Q: The target is a type II toxin-antitoxin system RelE/ParE family toxin from Actinomadura: MPRSVRWLAAAWDQLQELPTEMFKDAQRVAGGLMADPCPQDAEPDPEIPDTFIIRTKLIVLFYRLSADEIDIAGVWPDS

The starting antibody Fv, numbered sequentially along each chain, is: VH: EVQLVQSGAEVKKPGASVKVSCKASGYTFTDYYMHWVRQAPGQGLEWMGRINLGLGETNYAQKFQGRVTMTRDTSISTAYMELSRLRSDDTAVYYCARSELRYWGQGTLVTVSS VL: QSVLTQPPSVSEAPRQRVTISCSGSSSINRNTPVHWYQQLPGKAPKLLIYYNKERPAGVSDRFSGSKSGTSASLAISGLQSEDEADYYCAAEDLILNKQVFGGGTKLTVL

Here is the predicted structure of the unmutated complex.
Amino acid sequence: MPRSVRWLAAAWDQLQELPTEMFKDAQRVAGGLMADPCPQDAEPDPEIPDTFIIRTKLIVLFYRLSADEIDIAGVWPDS
Amino acid sequence: EVQLVQSGAEVKKPGASVKVSCKASGYTFTDYYMHWVRQAPGQGLEWMGRINLGLGETNYAQKFQGRVTMTRDTSISTAYMELSRLRSDDTAVYYCARSELRYWGQGTLVTVSS
Amino acid sequence: QSVLTQPPSVSEAPRQRVTISCSGSSSINRNTPVHWYQQLPGKAPKLLIYYNKERPAGVSDRFSGSKSGTSASLAISGLQSEDEADYYCAAEDLILNKQVFGGGTKLTVL
């Protein structure tokens, strides 16, 4: 059963401030996590369990993985 | 251009409540959060909480839980912060700020004195 | 408990360079971006640096930011008297879902 994707408050707030191409990239990355919650380019956070970071050419996306949900906890430009 | 214009200064007695307004313009009001931050005289910035302006969901700092209520009226693009059971150490300038705190209102001084 | 620690004051001579540190506690994620705010006397805070190092339009390139791990720095070069202000770092605690401010640093230009 695929997990649901949920944008936590801070991530939603950050998403709305992104330029259009970064906004689209963030939605693409988040959508892809439903099918593959642990893609090859996801790096685990060394200190926080079940927490992962994806860096694209445009953005950094910070998410938490549980049995039922993928919580997008942050998103910002990768510069 | 994004603008946040707050209501004017207030003088209150201990035990009363105050409701500060923040009128937004220059953007789609319901797409964003509004934060409330206060600053007591000579002190630093203190985050009070935030409200999802579209859904109305709130997230309050623990210190203010039970005394603060954040609301909005989407028809007039206005956010509100109400603080109840005021005491003298609630004297501060209260700010609204959008999103990642990029845009700030001008501040509203609330003075609580007997 | 989420904490951002700043020195309470710094000072330096005109035209020199100063740095202001901002250190996160272990409860703030190492990757969380840090923002910096300038507050001139009697004014609302103004965004100075966002996402560790980015400058909004209208902010002088004399202001720069950096971050390594849980430690962030604001640097101000070519100090001028109008730089005398309070400076705050801020970050979202993405685990506790709350905004955290540093205690603020008062800059004096001698």
């Amino acid at each position: 059963m695929p997990r649901s994707v949920r944008w936590l408050a801070a991530a939603w707030d950050q998403l709305q401030e992104l330029p259009t191409e970064m906004f689209k990239d963030a939605q693409r990355v988040a959508g892809g996590l439903m099918a593959d919650p642990c893609p090859q380019d996801a790096e685990p956070d060394p200190e926080i369990p079940d927490t992962f970071i994806i860096r694209t050419k445009l953005i950094v996306l910070f998410y938490r993985l549980s049995a039922d949900e993928i919580d997008i906890a942050g998103v910002w430009p990768d510069s | 251009e994004v603008q946040l214009v707050q209501s004017g200064a207030e003088v209150k007695k201990p035990g009363a409540s105050v409701k500060v307004s923040c009128k937004a313009s220059g953007y789609t009001f319901t797409d964003y959060y509004m934060h409330w931050v206060r600053q007591a005289p000579g002190q630093g910035l203190e985050w009070m909480g935030r409200i999802n302006l579209g859904l109305g969901e709130t997230n309050y700092a623990q210190k203010f839980q039970g005394r603060v209520t954040m609301t909005r009226d989407t028809s007039i693009s206005t956010a509100y912060m109400e603080l109840s059971r005021l005491r003298s150490d609630d004297t501060a300038v209260y700010y609204c700020a959008r999103s990642e705190l990029r845009y700030w209102g001008q501040g509203t001084l609330v003075t609580v004195s007997s | 408990q989420s904490v951002l620690t700043q020195p309470p004051s710094v000072s330096e001579a005109p035209r020199q360079r100063v740095t202001i540190s901002c250190s996160g506690s272990s409860s703030i994620n190492r990757n969380t971006p840090v923002h910096w705010y300038q507050q001139l006397p009697g004014k609302a805070p103004k965004l100075l640096i966002y996402y560790n190092k980015e400058r909004p339009a209208g902010v002088s390139d004399r202001f720069s930011g950096s971050k390594s791990g849980t430690s962030a720095s604001l640097a101000i070069s070519g100090l001028q008297s109008e730089d005398e202000a309070d400076y705050y770092c801020a970050a979202e605690d993405l685990i506790l879902n709350k905004q955290v401010f540093g205690g603020g640093t008062k800059l004096t230009v001698l």

A: All structures and binding outcomes here are computed predictions, not laboratory measurements.

Q: The starting design is the first template. Its VL Pro33, in CDR-L1, rests against target Trp76. How does Pro33→Ile affect recognition?

A: Predicted recognition suffers, so the template stays. The variant has no reliable placement on the target. Proline's compact ring may fit the tryptophan, or hold the loop in shape, in a way isoleucine cannot.

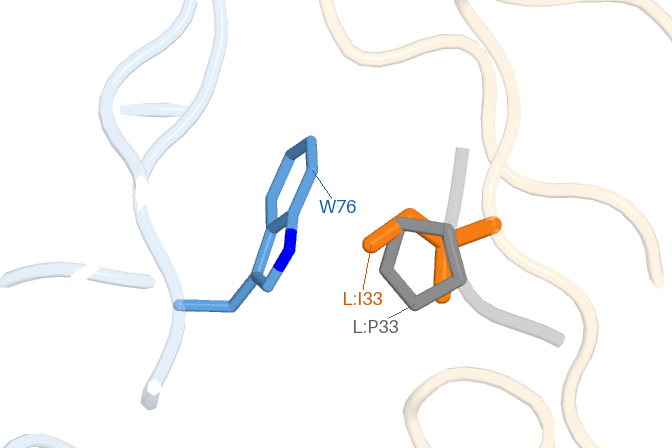
VL Pro33→Ile overlaid on the template's pose near target Trp76, with the old side chain gray, the new one orange and target residues blue. Only one of the repeated predictions is pictured each time, with dashes for its possible hydrogen bonds; some don't hold up in repeat predictions, and the text doesn't count them.

Q: VL Tyr51, in CDR-L2, lies against target Trp76 and Pro77. Would Tyr51→Asn be a gain or a loss for binding?

A: Neither one, by prediction, and the template is unchanged. Asparagine only grazes those residues. Meanwhile, the backbones of VH Asp31 and Tyr33 gain hydrogen bonds to target Trp12 and Asp13, respectively. VH His35 loses its bond to Asp13, and VH Glu100 no longer holds its negative charge near that aspartate. These shifts may offset the lost ring contact.

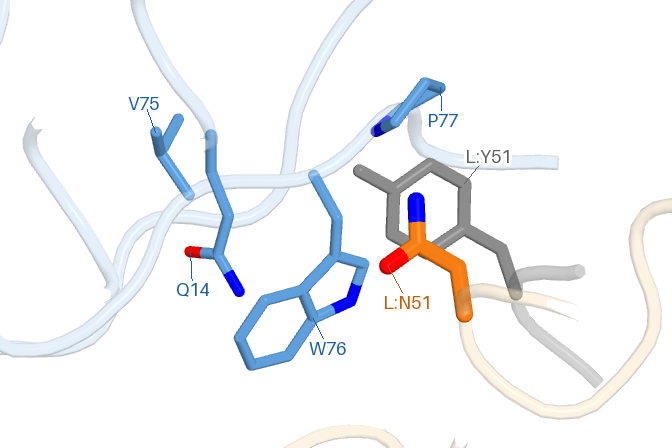
VL Tyr51→Asn with target Gln14, Trp76 and Pro77.

Q: VH Tyr33, in CDR-H1, sits on the target helix at Ala9, Trp12 and Asp13. What does Tyr33→Phe mean for engagement?

A: Much stronger engagement is predicted, and this becomes the template. Phenylalanine keeps the same neighbours, VH Arg50 now reaches target Ala10, and the VH Glu100 backbone hydrogen-bonds to target Asp13. The ring seems to be what counts, and dropping a hydroxyl that is costly to bury may let it settle better.

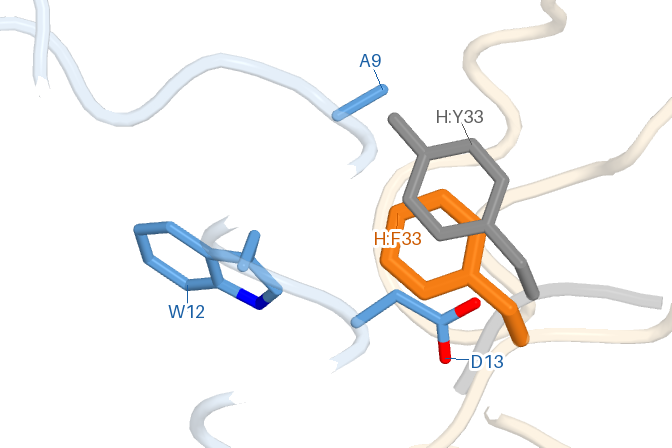
VH Tyr33→Phe with target Ala9, Trp12 and Asp13.

Q: VL Pro33 still meets target Trp76. How does recognition respond to Pro33→Leu?

A: Predicted recognition suffers badly, with no dependable binding arrangement, and proline stays. Both leucine and isoleucine fall short, which suggests that hydrophobicity cannot replace proline's small size or backbone constraint.

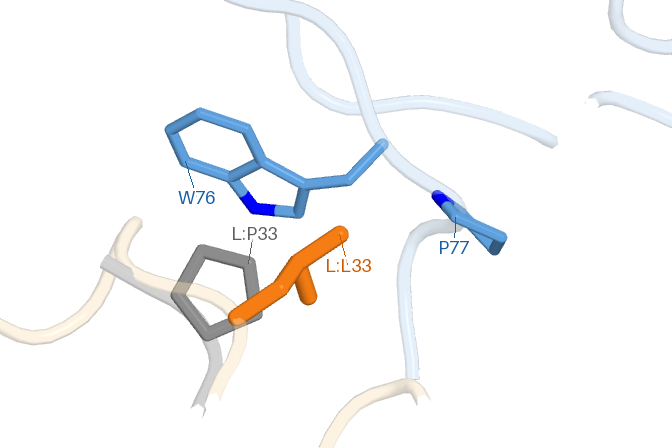
VL Pro33→Leu overlaid on the template's pose near target Trp76 and Pro77.

Q: VL Leu94, in CDR-L3, nestles against target Phe62 and Trp76, and its backbone hydrogen-bonds to target Arg64. Is Leu94→Met a gain or a loss?

A: A large predicted loss, so leucine remains. Methionine still touches both aromatic rings, but the backbone bond disappears. Branched leucine may fill this spot more snugly than a flexible chain, though the contacts alone hardly explain so large a drop.

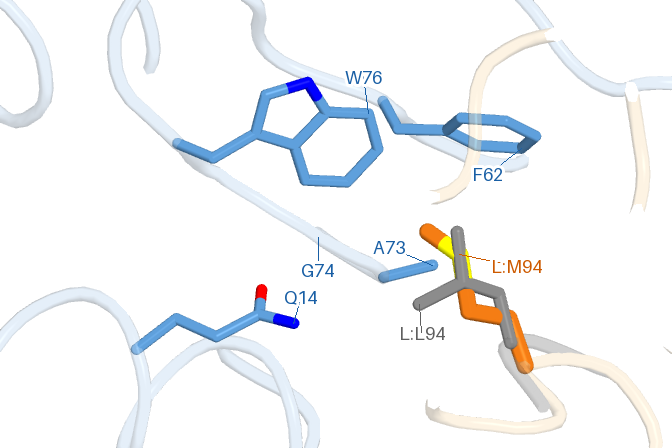
VL Leu94→Met with target Phe62 and Trp76.

Q: VL Thr32, in CDR-L1, only brushes target Trp76. Predict the consequence of Thr32→Arg for engagement.

A: Probably far weaker engagement, and the mutation is dropped. No trustworthy pose emerges. A long, charged side chain may crowd the loop, even where the original hardly contacts the target.

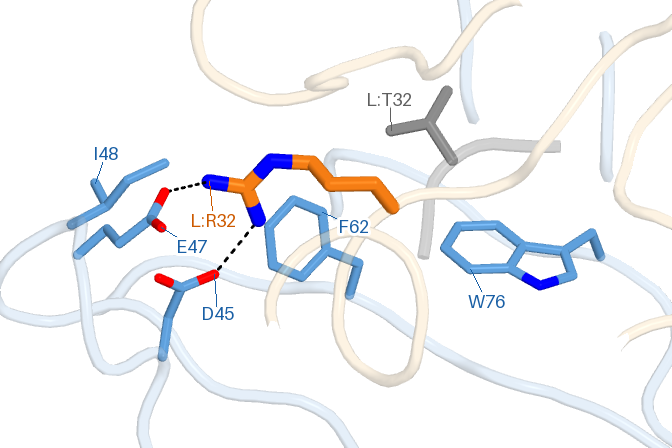
VL Thr32→Arg with target Asp45, Glu47, Phe62 and Trp76.

Q: VH Glu100, in CDR-H3, touches target Gln14 and Glu17 and bonds to Asp13 through its backbone, despite their like charges. VL Lys53, in CDR-L2, skims target Ser79. What does VH Glu100→Val / VL Lys53→Leu do to recognition?

A: Recognition is predicted to suffer greatly, and neither mutation is kept. The complex is too uncertain to read contacts from. Two charged residues turn hydrophobic together, so the blame cannot be assigned to either.

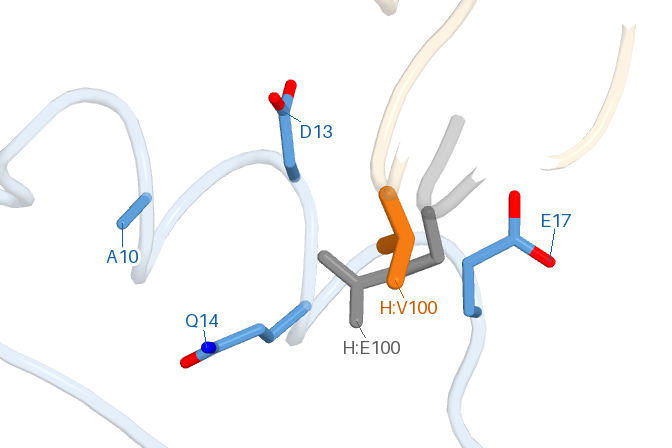
VH Glu100→Val with target Asp13, Gln14 and Glu17.

Q: Would VH Glu100→Thr alone, at that same spot beside target Asp13, Gln14 and Glu17, be a gain or a loss?

A: A predicted loss, so glutamate stays. Threonine keeps the Gln14 and Glu17 contacts and removes the charge repulsion, but forfeits the backbone bond to Asp13. VH Arg50 and Arg102 also let go of target Ala10 and Glu17, respectively, although VL Asn31 gains a hydrogen bond to target Asp45. Glutamate apparently supports a network worth more than the repulsion costs.

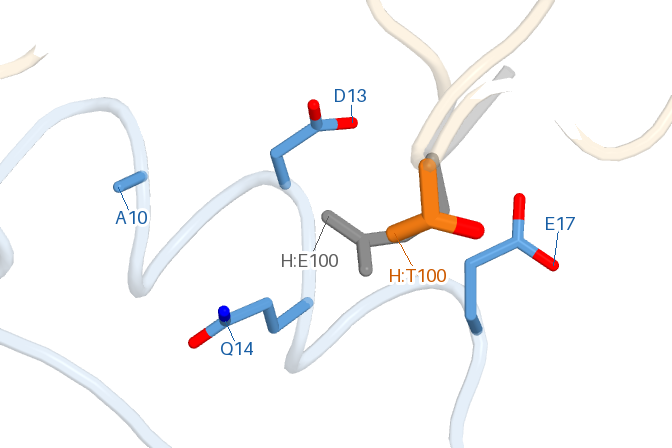
VH Glu100→Thr with target Ala10, Asp13, Gln14 and Glu17.

Q: VH Arg50, in CDR-H2, contacts target Ala10, while VL Leu94 meets target Phe62, Trp76 and Arg64. What follows for engagement from VH Arg50→Phe / VL Leu94→Met?

A: Probably much weaker engagement, leaving the template as it is. The variant finds no convincing position. Methionine is already very unfavourable alone, so this step says little about phenylalanine, except that it offers no rescue.

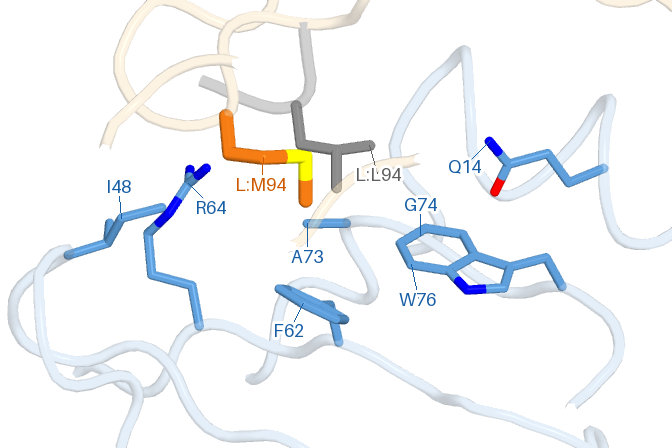
VL Leu94→Met with target Phe62, Arg64 and Trp76.

Q: VL Asn29, in CDR-L1, hydrogen-bonds to target Asp45, and VL Lys98, in CDR-L3, has no lasting target contact. How does Asn29→His / Lys98→Ala affect recognition?

A: Predicted recognition improves, and the pair enters the template. Neither new residue holds a consistent contact, but VH Asn59 now meets target Ala9, and VH Glu100 fits against target Asp13. The benefit may come indirectly, through how the antibody sits, and neither mutation can be credited separately.

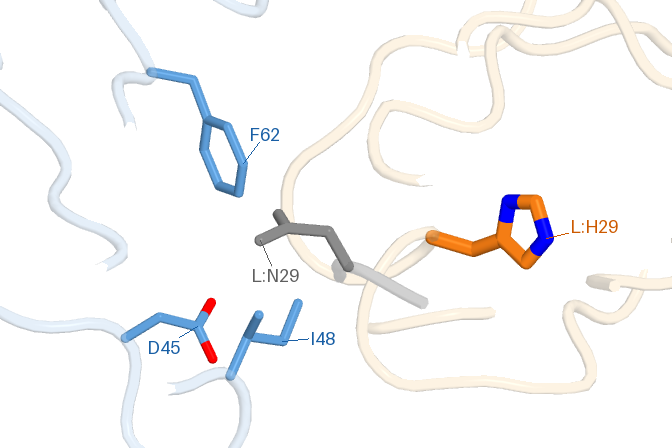
VL Asn29→His with target Asp45, Ile48 and Phe62.

Q: VL Arg30, in CDR-L1, forms salt bridges with target Asp45 and Glu47 and touches Pro46. VL Tyr51 leans on target Trp76 and Pro77. Is Arg30→Asn / Tyr51→His a gain or a loss?

A: A large predicted loss, and both are discarded. No credible pose remains. Removing a positive charge beside an acidic loop could hurt, as could shrinking the ring, but this step cannot separate the two.

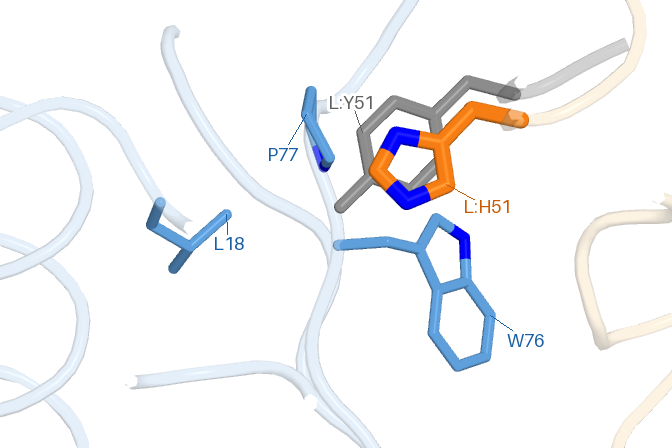
VL Tyr51→His with target Leu18, Trp76 and Pro77.

Q: What is the consequence for engagement of VL Tyr51→Glu alone, replacing the ring against target Trp76 and Pro77?

A: Probably far weaker engagement, so tyrosine stays. The placement is again unreliable. A carboxylate is likely a poor partner for these largely nonpolar rings, a harsher change than the neutral asparagine tolerated in the starting design.

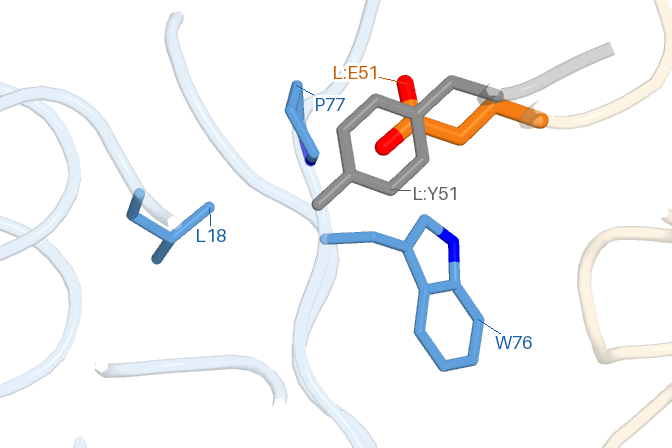
VL Tyr51→Glu with target Leu18, Trp76 and Pro77.

Q: In CDR-H1, VH Asp31 lightly brushes target Gln16, and VH Tyr32 lies against target Glu17. How does recognition fare with Asp31→Glu / Tyr32→Ser?

A: It suffers severely in the prediction, and the template holds. Glu31 still just brushes Gln16, and Ser32 scarcely reaches target Asp13 and Glu17. VH Arg98 loses its salt bridge to Glu17, VH Ser99 its hydrogen bond to Asp13, and VH Glu100 its Glu17 contact. Glu100 gains a bond to the target Gln14 backbone and VL Asn31 meets target Ile53, apparently without compensating. The tyrosine may brace CDR-H3, though neither mutation is tested alone.

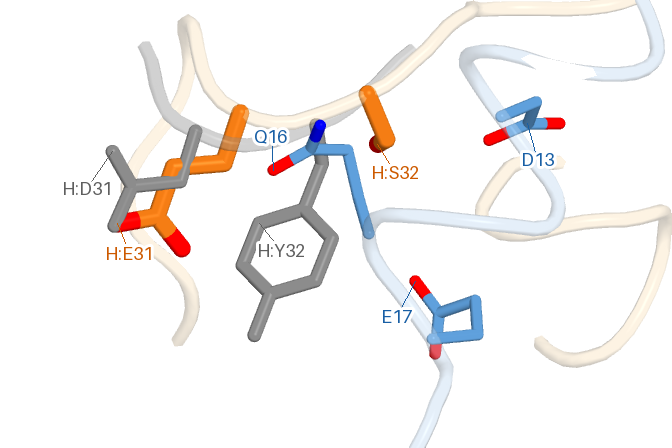
VH Asp31→Glu / Tyr32→Ser with target Asp13, Gln16 and Glu17.

Q: VH Glu100 now touches target Asp13, Gln14 and Glu17 and retains its backbone bond to Asp13. Would Glu100→Asp be a gain or a loss?

A: A large predicted loss, with no well-defined complex, so it is not adopted. Aspartate keeps the charge on a shorter chain. Together with the threonine result, this suggests that glutamate's reach matters.

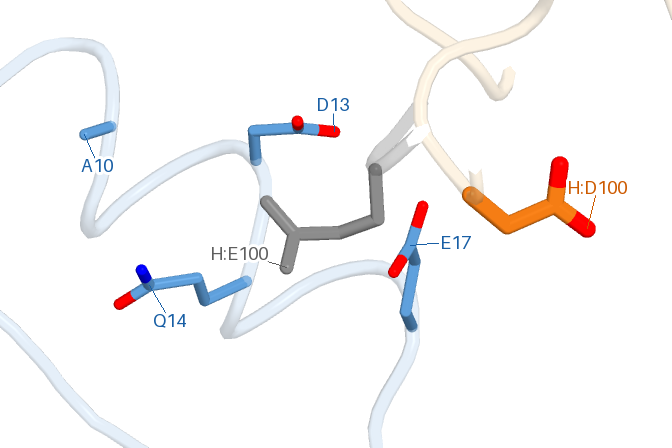
VH Glu100→Asp with target Asp13, Gln14 and Glu17.

Q: With VL Tyr51 still against target Trp76 and Pro77, what does Tyr51→Ser predict for engagement?

A: Probably much weaker engagement, and tyrosine is retained. Serine makes only glancing contact with Pro77, and the contacts of VH Asn59 with target Ala9 and VH Glu100 with target Asp13 loosen. The ring may steady this template's whole orientation. Asparagine's neutral result comes from an earlier template and may not transfer.

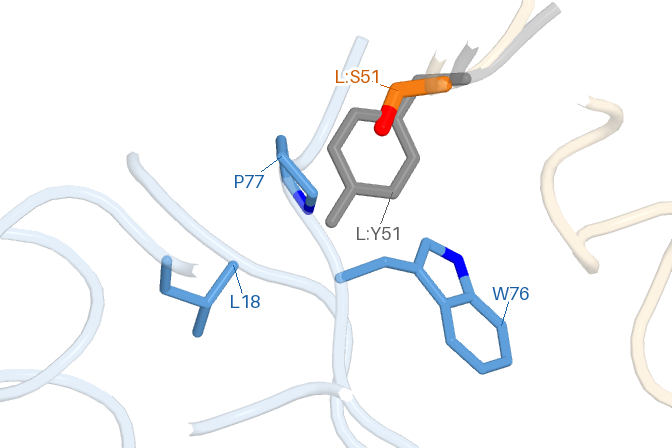
VL Tyr51→Ser with target Leu18, Trp76 and Pro77.

Q: VH Phe33 covers target Ala9, Trp12 and Asp13. What effect does Phe33→Thr have on recognition?

A: Predicted recognition suffers, so phenylalanine stays. Threonine touches and hydrogen-bonds to Asp13 but gives up Ala9 and Trp12. The new bond seems not to repay the lost nonpolar coverage.

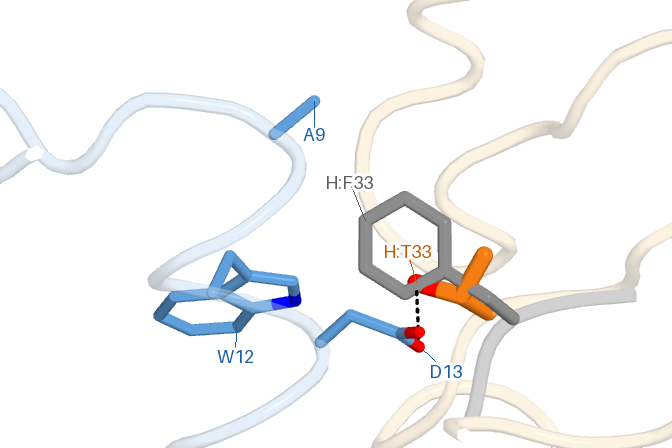
VH Phe33→Thr with target Ala9, Trp12 and Asp13.

Q: VL Asn97, in CDR-L3, hydrogen-bonds to the backbone of target Ala10. Is Asn97→Gln a gain or a loss?

A: A predicted gain, and it joins the template. Glutamine touches target Leu8 and Ala10 and bonds to the backbones of target Ala9, Ala10 and Ala73. Its extra methylene plausibly lets the amide bridge helix and strand. VH Arg50 also gains a salt bridge to target Asp13. VL Leu94 loses its backbone bond to target Arg64, so that bond appears dispensable.

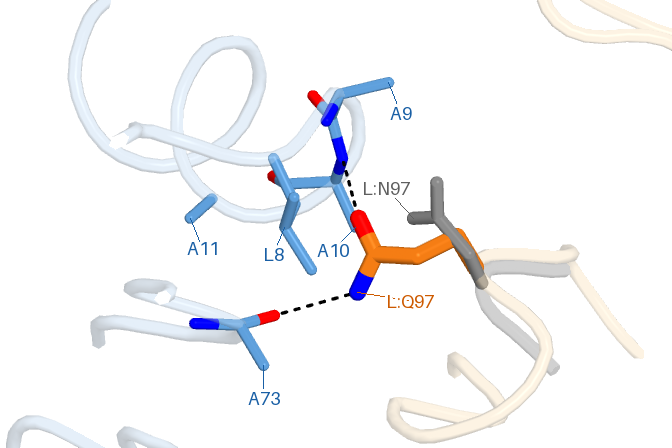
VL Asn97→Gln with target Leu8, Ala9, Ala10 and Ala73.

Q: Which design is best overall?

A: The one carrying VH Tyr33→Phe and VL Asn29→His / Asn97→Gln / Lys98→Ala. Its interface is modelled with confidence, and its predicted binding is far better than the start's: VH: EVQLVQSGAEVKKPGASVKVSCKASGYTFTDYFMHWVRQAPGQGLEWMGRINLGLGETNYAQKFQGRVTMTRDTSISTAYMELSRLRSDDTAVYYCARSELRYWGQGTLVTVSS VL: QSVLTQPPSVSEAPRQRVTISCSGSSSIHRNTPVHWYQQLPGKAPKLLIYYNKERPAGVSDRFSGSKSGTSASLAISGLQSEDEADYYCAAEDLILQAQVFGGGTKLTVL

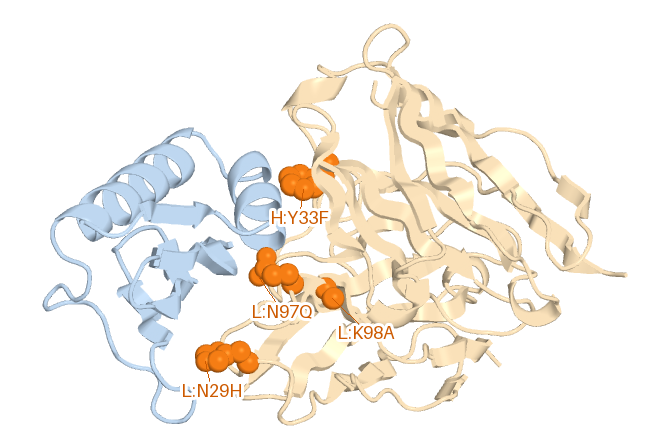
The final complex, with the target pale blue, the binder pale orange and side chains that differ from the start as orange spheres.

Q: What does this target want from a binder?

A: Along the target helix, the predictions favour a nonpolar aromatic ring at VH 33, over Ala9 and Trp12, and glutamine at VL 97 to reach backbone groups. Target Asp13 is met by VH His35, Arg50 and Ser99, and target Glu17 by VH Tyr32 and Arg98. VH 100 does best as glutamate despite the nearby acids.

Around target Phe62, Trp76 and Pro77, they favour leucine at VL 94, proline at VL 33, threonine over arginine at VL 32 and tyrosine at VL 51. In the final model, VL His29 bonds to target Asp45 and VL Asn31 to target Arg55, though neither is tested alone.

They disfavour extra bulk at VL 32 or 33, methionine at VL 94, glutamate or serine at VL 51, shortening VH 100, and trading the VH 33 ring for a small polar side chain.